# A nanobody against Dyella VirB7, one side chain at a time

We begin with a 117-residue nanobody that sits against its target using both its CDR loops and a face of its framework. The target is VirB7, a putative type IV secretion system lipoprotein from Dyella.

The target sequence: MKRLIAVALATLALAACSSGPSTDDVKAAVRKQMTAIGGSQAADLYAREIDAIKVLGCKSVDHGYECDVQGVGGVQRQRFVKTDDGWALAQ

The starting design: EVQLVESGGGLVQPGRSLTLSCAASGSTSSNNDSGWYRQAPGKQRELVAAIKDGGPTYADSVKGRFTISRDNAKNSIYLQMNSLRPEDTALYYCARYDLRGDFSFYWGQGTQVTVSS

This is the structural model for those sequences.
Amino acid sequence: MKRLIAVALATLALAACSSGPSTDDVKAAVRKQMTAIGGSQAADLYAREIDAIKVLGCKSVDHGYECDVQGVGGVQRQRFVKTDDGWALAQ
Amino acid sequence: EVQLVESGGGLVQPGRSLTLSCAASGSTSSNNDSGWYRQAPGKQRELVAAIKDGGPTYADSVKGRFTISRDNAKNSIYLQMNSLRPEDTALYYCARYDLRGDFSFYWGQGTQVTVSS
């Protein structure tokens, strides 16, 4: 059915997005960075700002993915790498 | 770009007080997200106190004993540490981290606080 083909294309687009970090992956990476910086209380301090993060798009680069990340202060370009513990901010 | 310089650390006996100072030089979108962090040997760095969006926040382990304050005219923050305990022994860092800006993170060099009899 033609409507099922459109749903399949949306499903393929979701599968294609799985190669780079999702918005949830980036939120987790930033929360992990804040926890490494100052423990769970540091991550809690910035929970609302982290929860406002959106990933607008990513591209593959030599070492990870370069993503446009929207936060409360605007859009920043950030690089992410996949580690054993999930995604992490590079640098 | 911001440089942060801590001072005021030292060796003190339990129950005594210290005041830490942090002077910032340079300029960014700086005033809301400054704080104190500490790292004891062999431990993860932890938040001590921060000034964020209209007021101070403290880690549970220091509430009632430590007070953070800010002097915007001097571009400085302070940490008054009262009733010091041996478990407060750590390298204390002044830091700025602004998730609302460019995700830049700025540390000072740290100042050592040692609480021992």

Every structure here, and every gain or loss in binding, is computed and has not been checked by experiment. Residues are numbered sequentially along each chain, without an antibody numbering scheme.

Picture the interface in three parts. The binder's framework, including Tyr37, Arg45, Leu47 and Trp107, lies along the target from Ile37 to Ala42. CDR1 and CDR2 meet the helical patch of target Leu45, Tyr46 and Glu49, where binder Lys52 makes a salt bridge. CDR3 spreads from target Met34 and Ile37, past Tyr46, to Val72 and Gln78.

We compare each candidate with the baseline, meaning the best design so far, and carry a substitution forward only if its candidate ranks higher.

## CDR1 and CDR2 at the helical patch

We start in CDR2 with A50F/K52N, and predicted affinity decreases. In the baseline, binder Ala50 only grazes target Leu45, while Lys52 lies against target Leu45 and Tyr46 and pairs with Glu49. The candidate cannot be placed reliably on the target, so we have no new contacts to read, and we cannot blame either substitution alone.

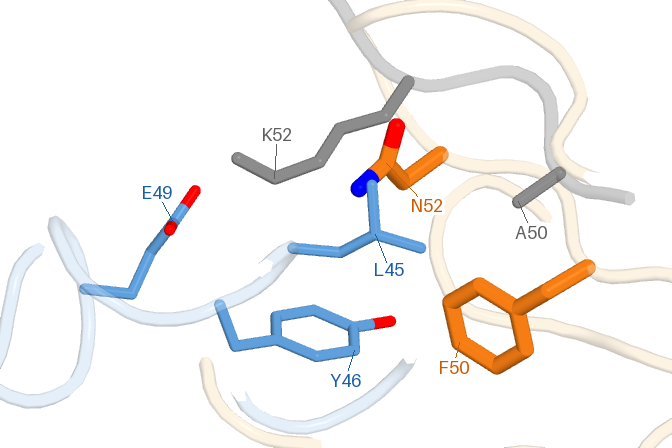
A50F/K52N beside target Leu45, Tyr46 and Glu49, with old side chains in gray, new ones in orange and target residues in blue. In every panel, a dashed line is a polar contact in that particular model; the description keeps to bonds found in a majority of the models.

Over in CDR1, D33E leaves predicted affinity about the same. Glutamate keeps the negative charge and adds a methylene. It only brushes target Tyr46, where aspartate rests against it, and a few CDR3 contacts shift. A longer acid seems to be tolerated, but we keep Asp33.

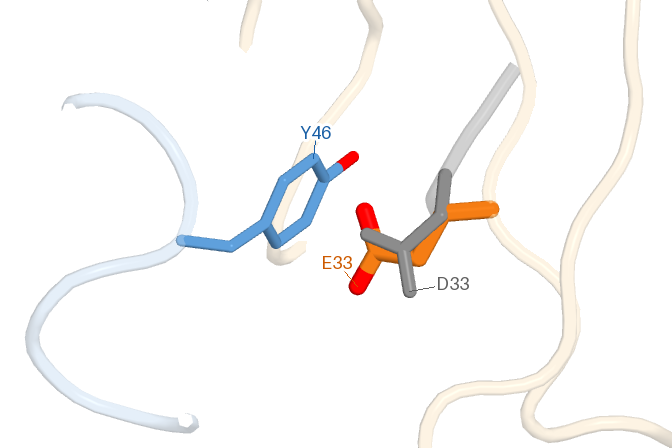
D33E beside target Tyr46.

Next comes K52F, which underperforms in silico. Phenylalanine still meets target Leu45 and Tyr46, but it gives up lysine's hydrogen bond to the Leu45 backbone and its salt bridge to Glu49. Framework contacts with target Gln41 also disappear. The cost may come from the rigid ring, or from leaving Glu49 without a replacement partner.

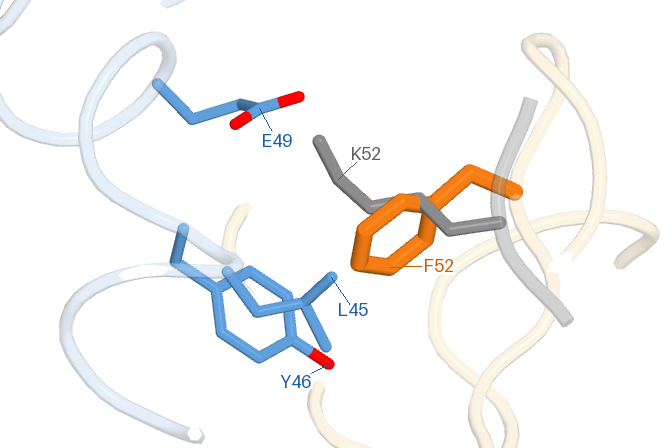
K52F with target Leu45, Tyr46 and Glu49.

## CDR3 and the target's strands

With A59T/D102Q, predicted affinity holds steady. In CDR2, Thr59 turns a faint contact with target Gln41 into a hydrogen bond, while binder Asp60 loses its own bond to that residue. In CDR3, Gln102 gains a backbone hydrogen bond with target Gln78. New hydrogen bonds need not add up to a net gain, and we carry neither substitution forward.

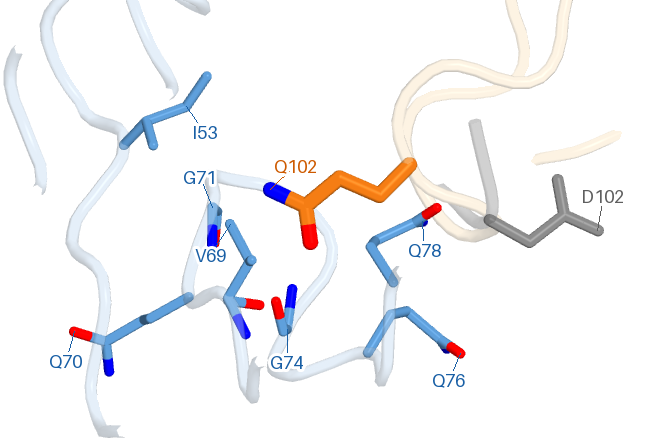
D102Q among target residues including Ile53, Val69, Gln76 and Gln78.

One position earlier in CDR3, G101D performs on a par with the baseline in silico. Glycine hardly reaches target Gln76, and aspartate only skims Gln76 and Gln78. The position probably lies too near the edge for this side chain to matter, so glycine stays.

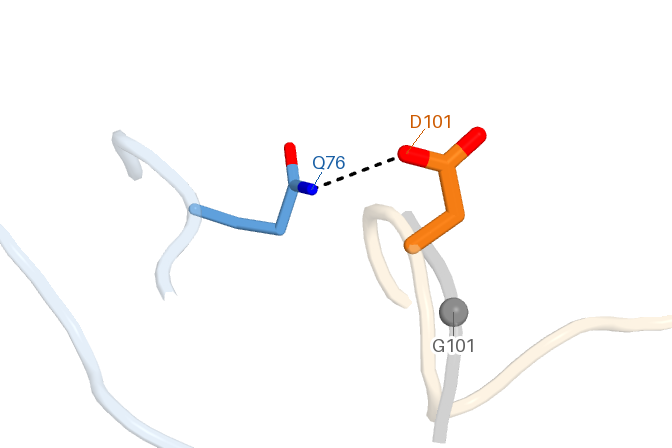
G101D near target Gln76.

Now take D102L: predicted affinity increases. Aspartate makes only glancing contact with target Gln76 and Gln78, whereas leucine settles against Val69 and Gln78 on the strands. A nonpolar side chain plausibly suits the valine better, and it is easier to strip of water than a carboxylate. Elsewhere, binder Phe103 moves from target Gln78 to Met34, and binder Asp53 gains a salt bridge to target Arg48. Leu102 joins the baseline.

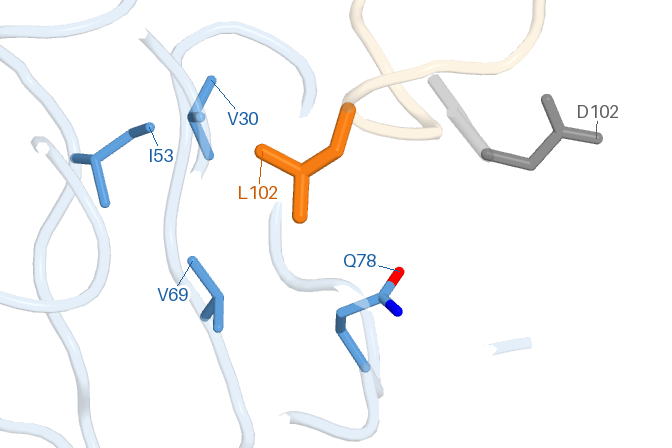
D102L with target Val30, Ile53, Val69 and Gln78, the old binder overlaid on the new pose.

## Around target Met34 and Tyr46

Further along CDR3, F105A underperforms the new baseline in silico. The phenyl ring covers target Met34 and Ile37, two nonpolar helix residues, while alanine keeps no lasting contact with the target. The likely cost is the loss of that hydrophobic cover.

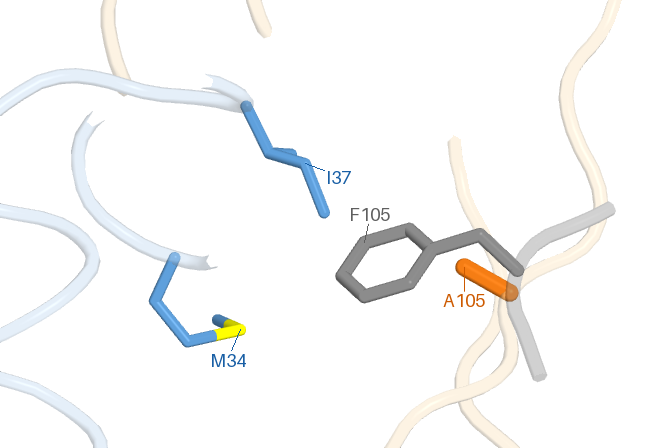
F105A beside target Met34 and Ile37.

Back in CDR1, D33M decreases predicted affinity. In the current baseline, binder Asp33 both rests against target Tyr46 and hydrogen-bonds to it. Methionine touches target Tyr46 and Glu49 but loses the bond, which suggests that a polar partner for the tyrosine is worth more here than extra contact.

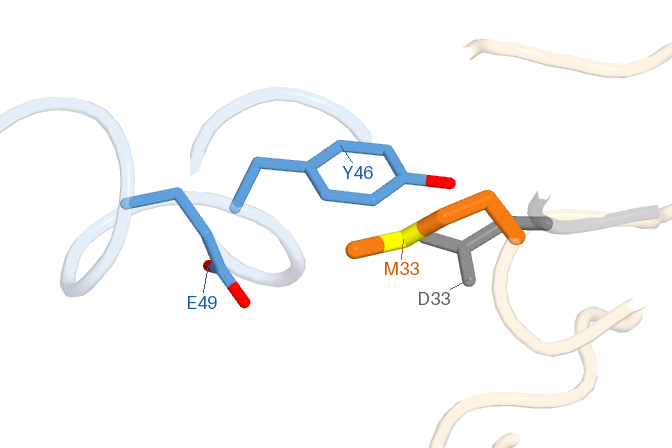
D33M with target Tyr46 and Glu49.

The CDR3 pair Y97H/F103W makes no clear difference to predicted affinity. His97 keeps tyrosine's contact with target Tyr46 and adds a hydrogen bond to it. Trp103 stays on target Val30 but trades Met34 for Tyr46 and Glu49. The two substitutions could each be neutral, or they could cancel. Neither is kept.

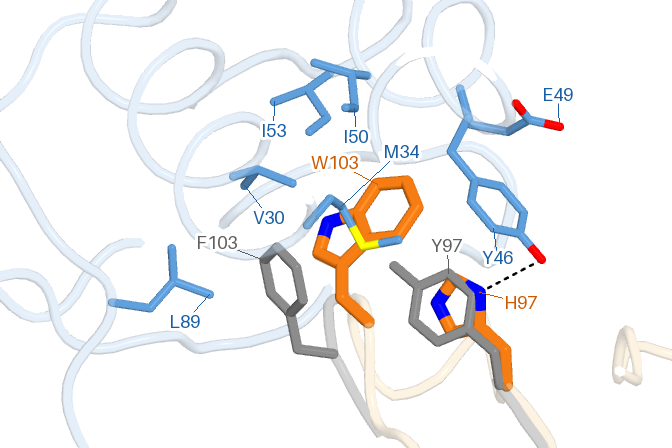
Y97H/F103W among target residues including Val30, Met34, Tyr46 and Glu49.

Then we have D33I, and this candidate underperforms in silico. Isoleucine lies against target Tyr46, but its side chain cannot hydrogen-bond as aspartate does. Binder Tyr37 picks up a bond to that tyrosine, while binder Lys52 loses its contact with it. The rearrangement apparently fails to make up for the missing acid.

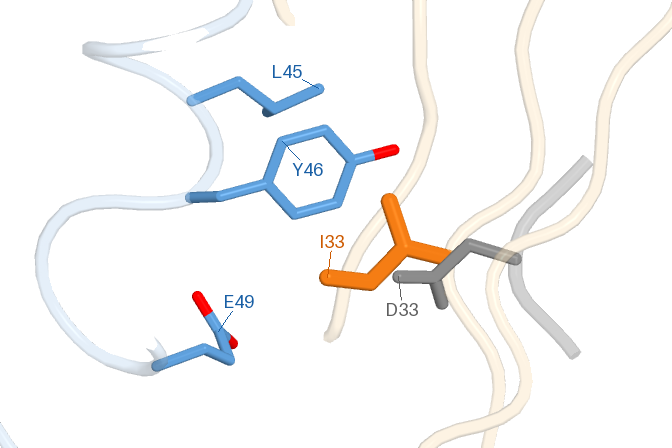
D33I with target Leu45, Tyr46 and Glu49.

Y97K, in CDR3, outperforms the baseline in silico. Both side chains lie against target Tyr46, so the direct contact does not explain the gain. Nearby, binder Phe105 now reaches Tyr46, and binder Lys52 hydrogen-bonds to the backbone of target Leu45. A positive charge may also suit the neighborhood of target Glu49, although Lys97 makes no salt bridge in this model. The baseline now carries Lys97 and Leu102.

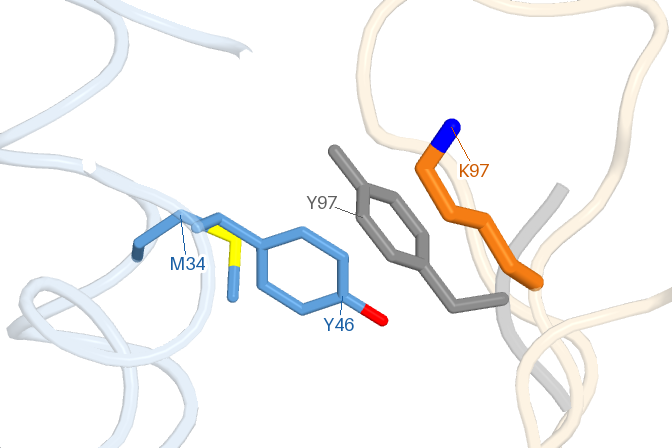
Y97K beside target Met34 and Tyr46.

## From target Gln41 to Glu49

In CDR2, Y58K leaves predicted affinity essentially unchanged. Tyrosine and lysine both make only passing contact with target Gln41, so this position seems to contribute little directly. Tyr58 stays.

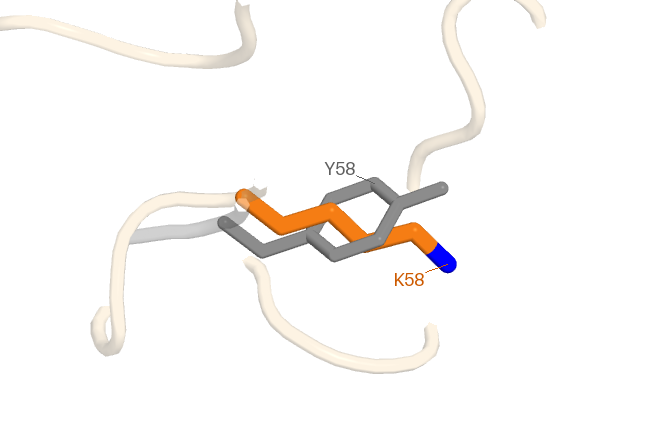
Y58K, with no target residue near enough to draw.

What about K52M? It roughly matches the baseline in silico. Methionine preserves the contacts with target Leu45 and Tyr46 but loses the backbone hydrogen bond and the salt bridge. Notice, though, that binder Lys97 now pairs with target Glu49. That backup, absent from the K52F candidate, may explain the tolerance, as may methionine's flexible, lysine-like shape. We keep Lys52.

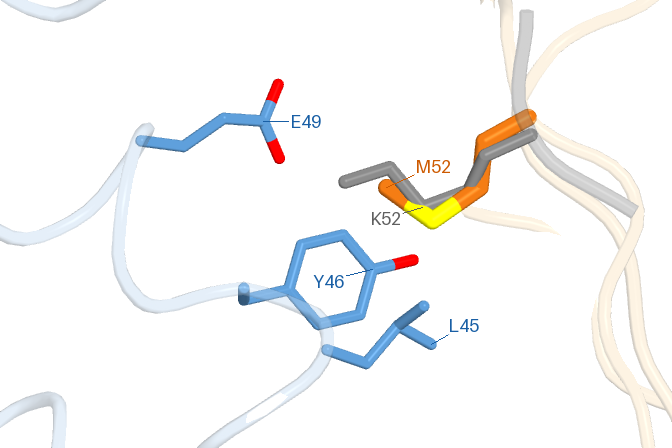
K52M with target Leu45, Tyr46 and Glu49.

Predicted affinity decreases with D33L. Leucine removes an awkward pairing of like charges with target Glu49, but it also loses the hydrogen bond to Tyr46 and makes no stable target contact of its own. Methionine, isoleucine and leucine all fall short where glutamate is tolerated, so we can infer a preference for an acidic, or at least polar, side chain.

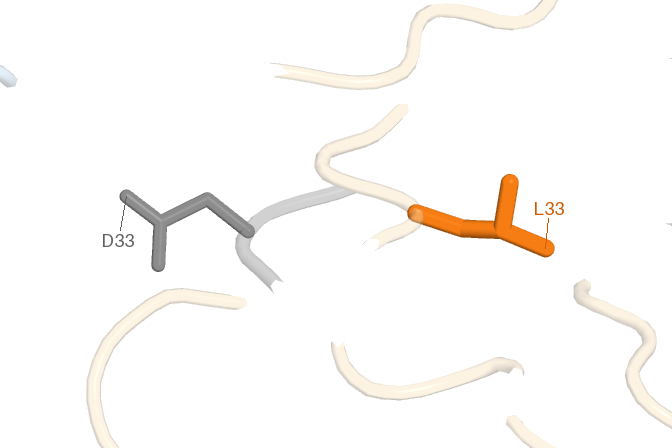
D33L, the old binder overlaid on the new pose, with no target residue near enough to draw.

Now consider T57N/K97R, for which predicted affinity increases. In CDR2, Asn57 rests on target Leu45 just as threonine does. In CDR3, Arg97 exchanges lysine's contact with target Tyr46 for a salt bridge to Glu49, and binder Phe103 gains contact with target Ile53. Arginine's long reach toward the acid is an appealing explanation, but the substitutions arrive together and we cannot separate them. Both enter the baseline.

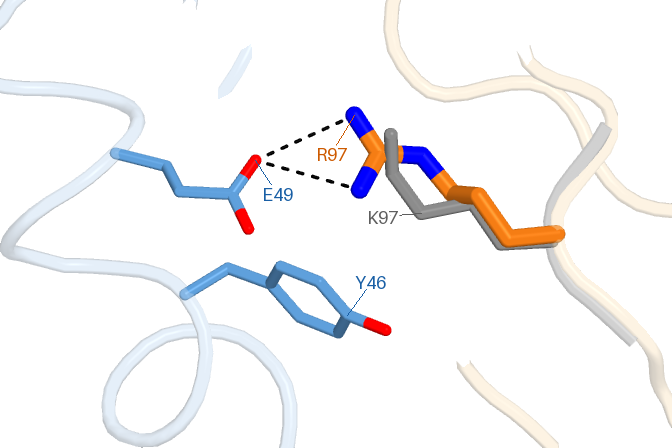
K97R beside target Tyr46 and Glu49.

## CDR3 and CDR2 across the binding face

With L99S, the candidate is level with the baseline in silico. At this stage, CDR3 residue 99 meets target Gln76 through a backbone hydrogen bond, which serine makes as well. That is probably why the side chain matters little. Leu99 remains.

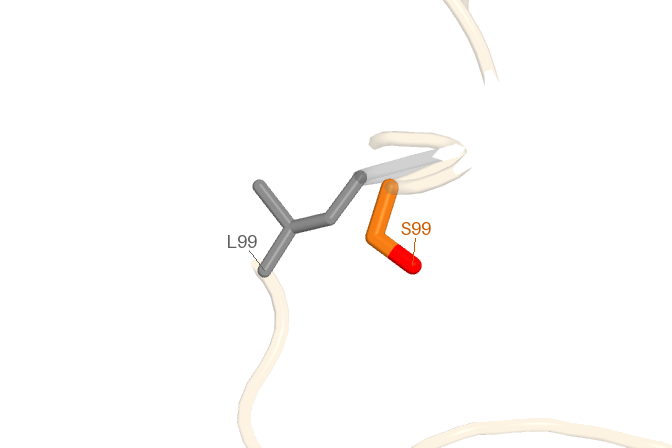
L99S, with no target residue close enough to show.

F105L decreases predicted affinity. Binder Phe105 now spans target Met34, Ile37 and Tyr46, whereas leucine only skims the latter two. Binder Asp33 also loses its hold on target Tyr46. Taken with the alanine result, this suggests that being nonpolar is insufficient here and that the breadth of the ring matters.

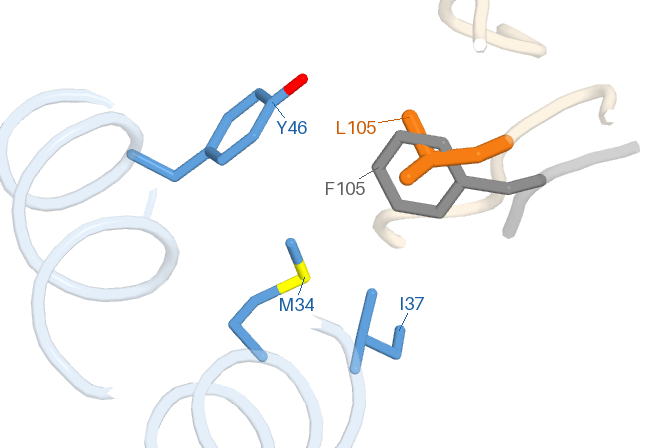
F105L with target Met34, Ile37 and Tyr46.

In CDR2, A50Y underperforms in silico. Alanine scarcely meets target Leu45, while tyrosine presses against target Leu45 and Tyr46 and hydrogen-bonds to the latter. Those added contacts do not explain the loss. Crowding is one possibility, and it would fit the earlier candidate carrying Phe50, although that one also changes Lys52.

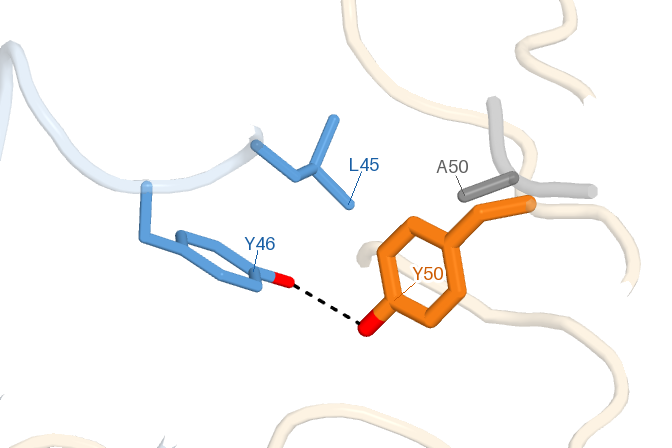
A50Y beside target Leu45 and Tyr46.

## The whole interface

The best design of the series is the T57N/K97R candidate, which differs from the start by T57N/Y97R/D102L. It outperforms the starting design in silico by a wide margin, and its interface is predicted with confidence.

Its sequence: EVQLVESGGGLVQPGRSLTLSCAASGSTSSNNDSGWYRQAPGKQRELVAAIKDGGPNYADSVKGRFTISRDNAKNSIYLQMNSLRPEDTALYYCARRDLRGLFSFYWGQGTQVTVSS

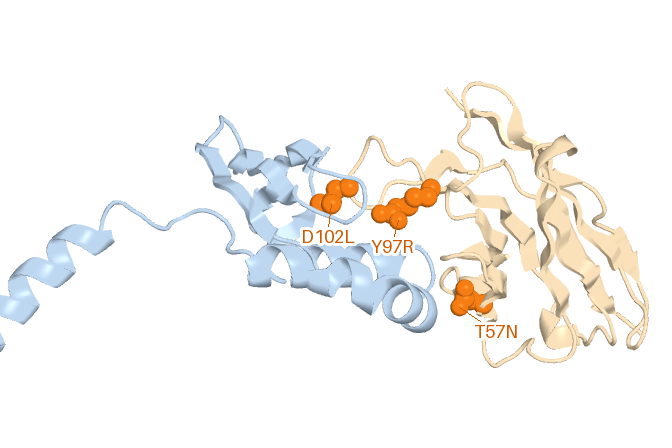
The whole final complex, with the target in pale blue, the binder in pale orange and the side chains that differ from the start as orange spheres.

So what does this target want? The predictions favor a hydrophobic CDR3 surface. Binder Leu102 lies on target Val69 and Gln78, and it does better there than aspartate. Binder Phe103 sits among target Val30, Met34, Ile50 and Ile53, and the ring of binder Phe105 spans target Met34, Ile37 and Tyr46.

Beside that surface, they favor polar partners. Binder Asp33 hydrogen-bonds to target Tyr46, while binder Lys52 and Arg97 offer positive charge to target Glu49. Methionine is tolerated at 52 when Lys97 takes over the salt bridge. The framework, including Tyr37, Gln44, Arg45, Leu47 and Trp107, holds the target from Thr35 to Ala42, partly through backbone hydrogen bonds, although no candidate tests those positions.

The predictions argue against nonpolar replacements at binder position 33, smaller side chains at 105, and aromatic rings at 50 or 52. They favor keeping position 50 small, covering the target's nonpolar patches, and giving its Tyr46 a hydrogen bond and its Glu49 a positive partner.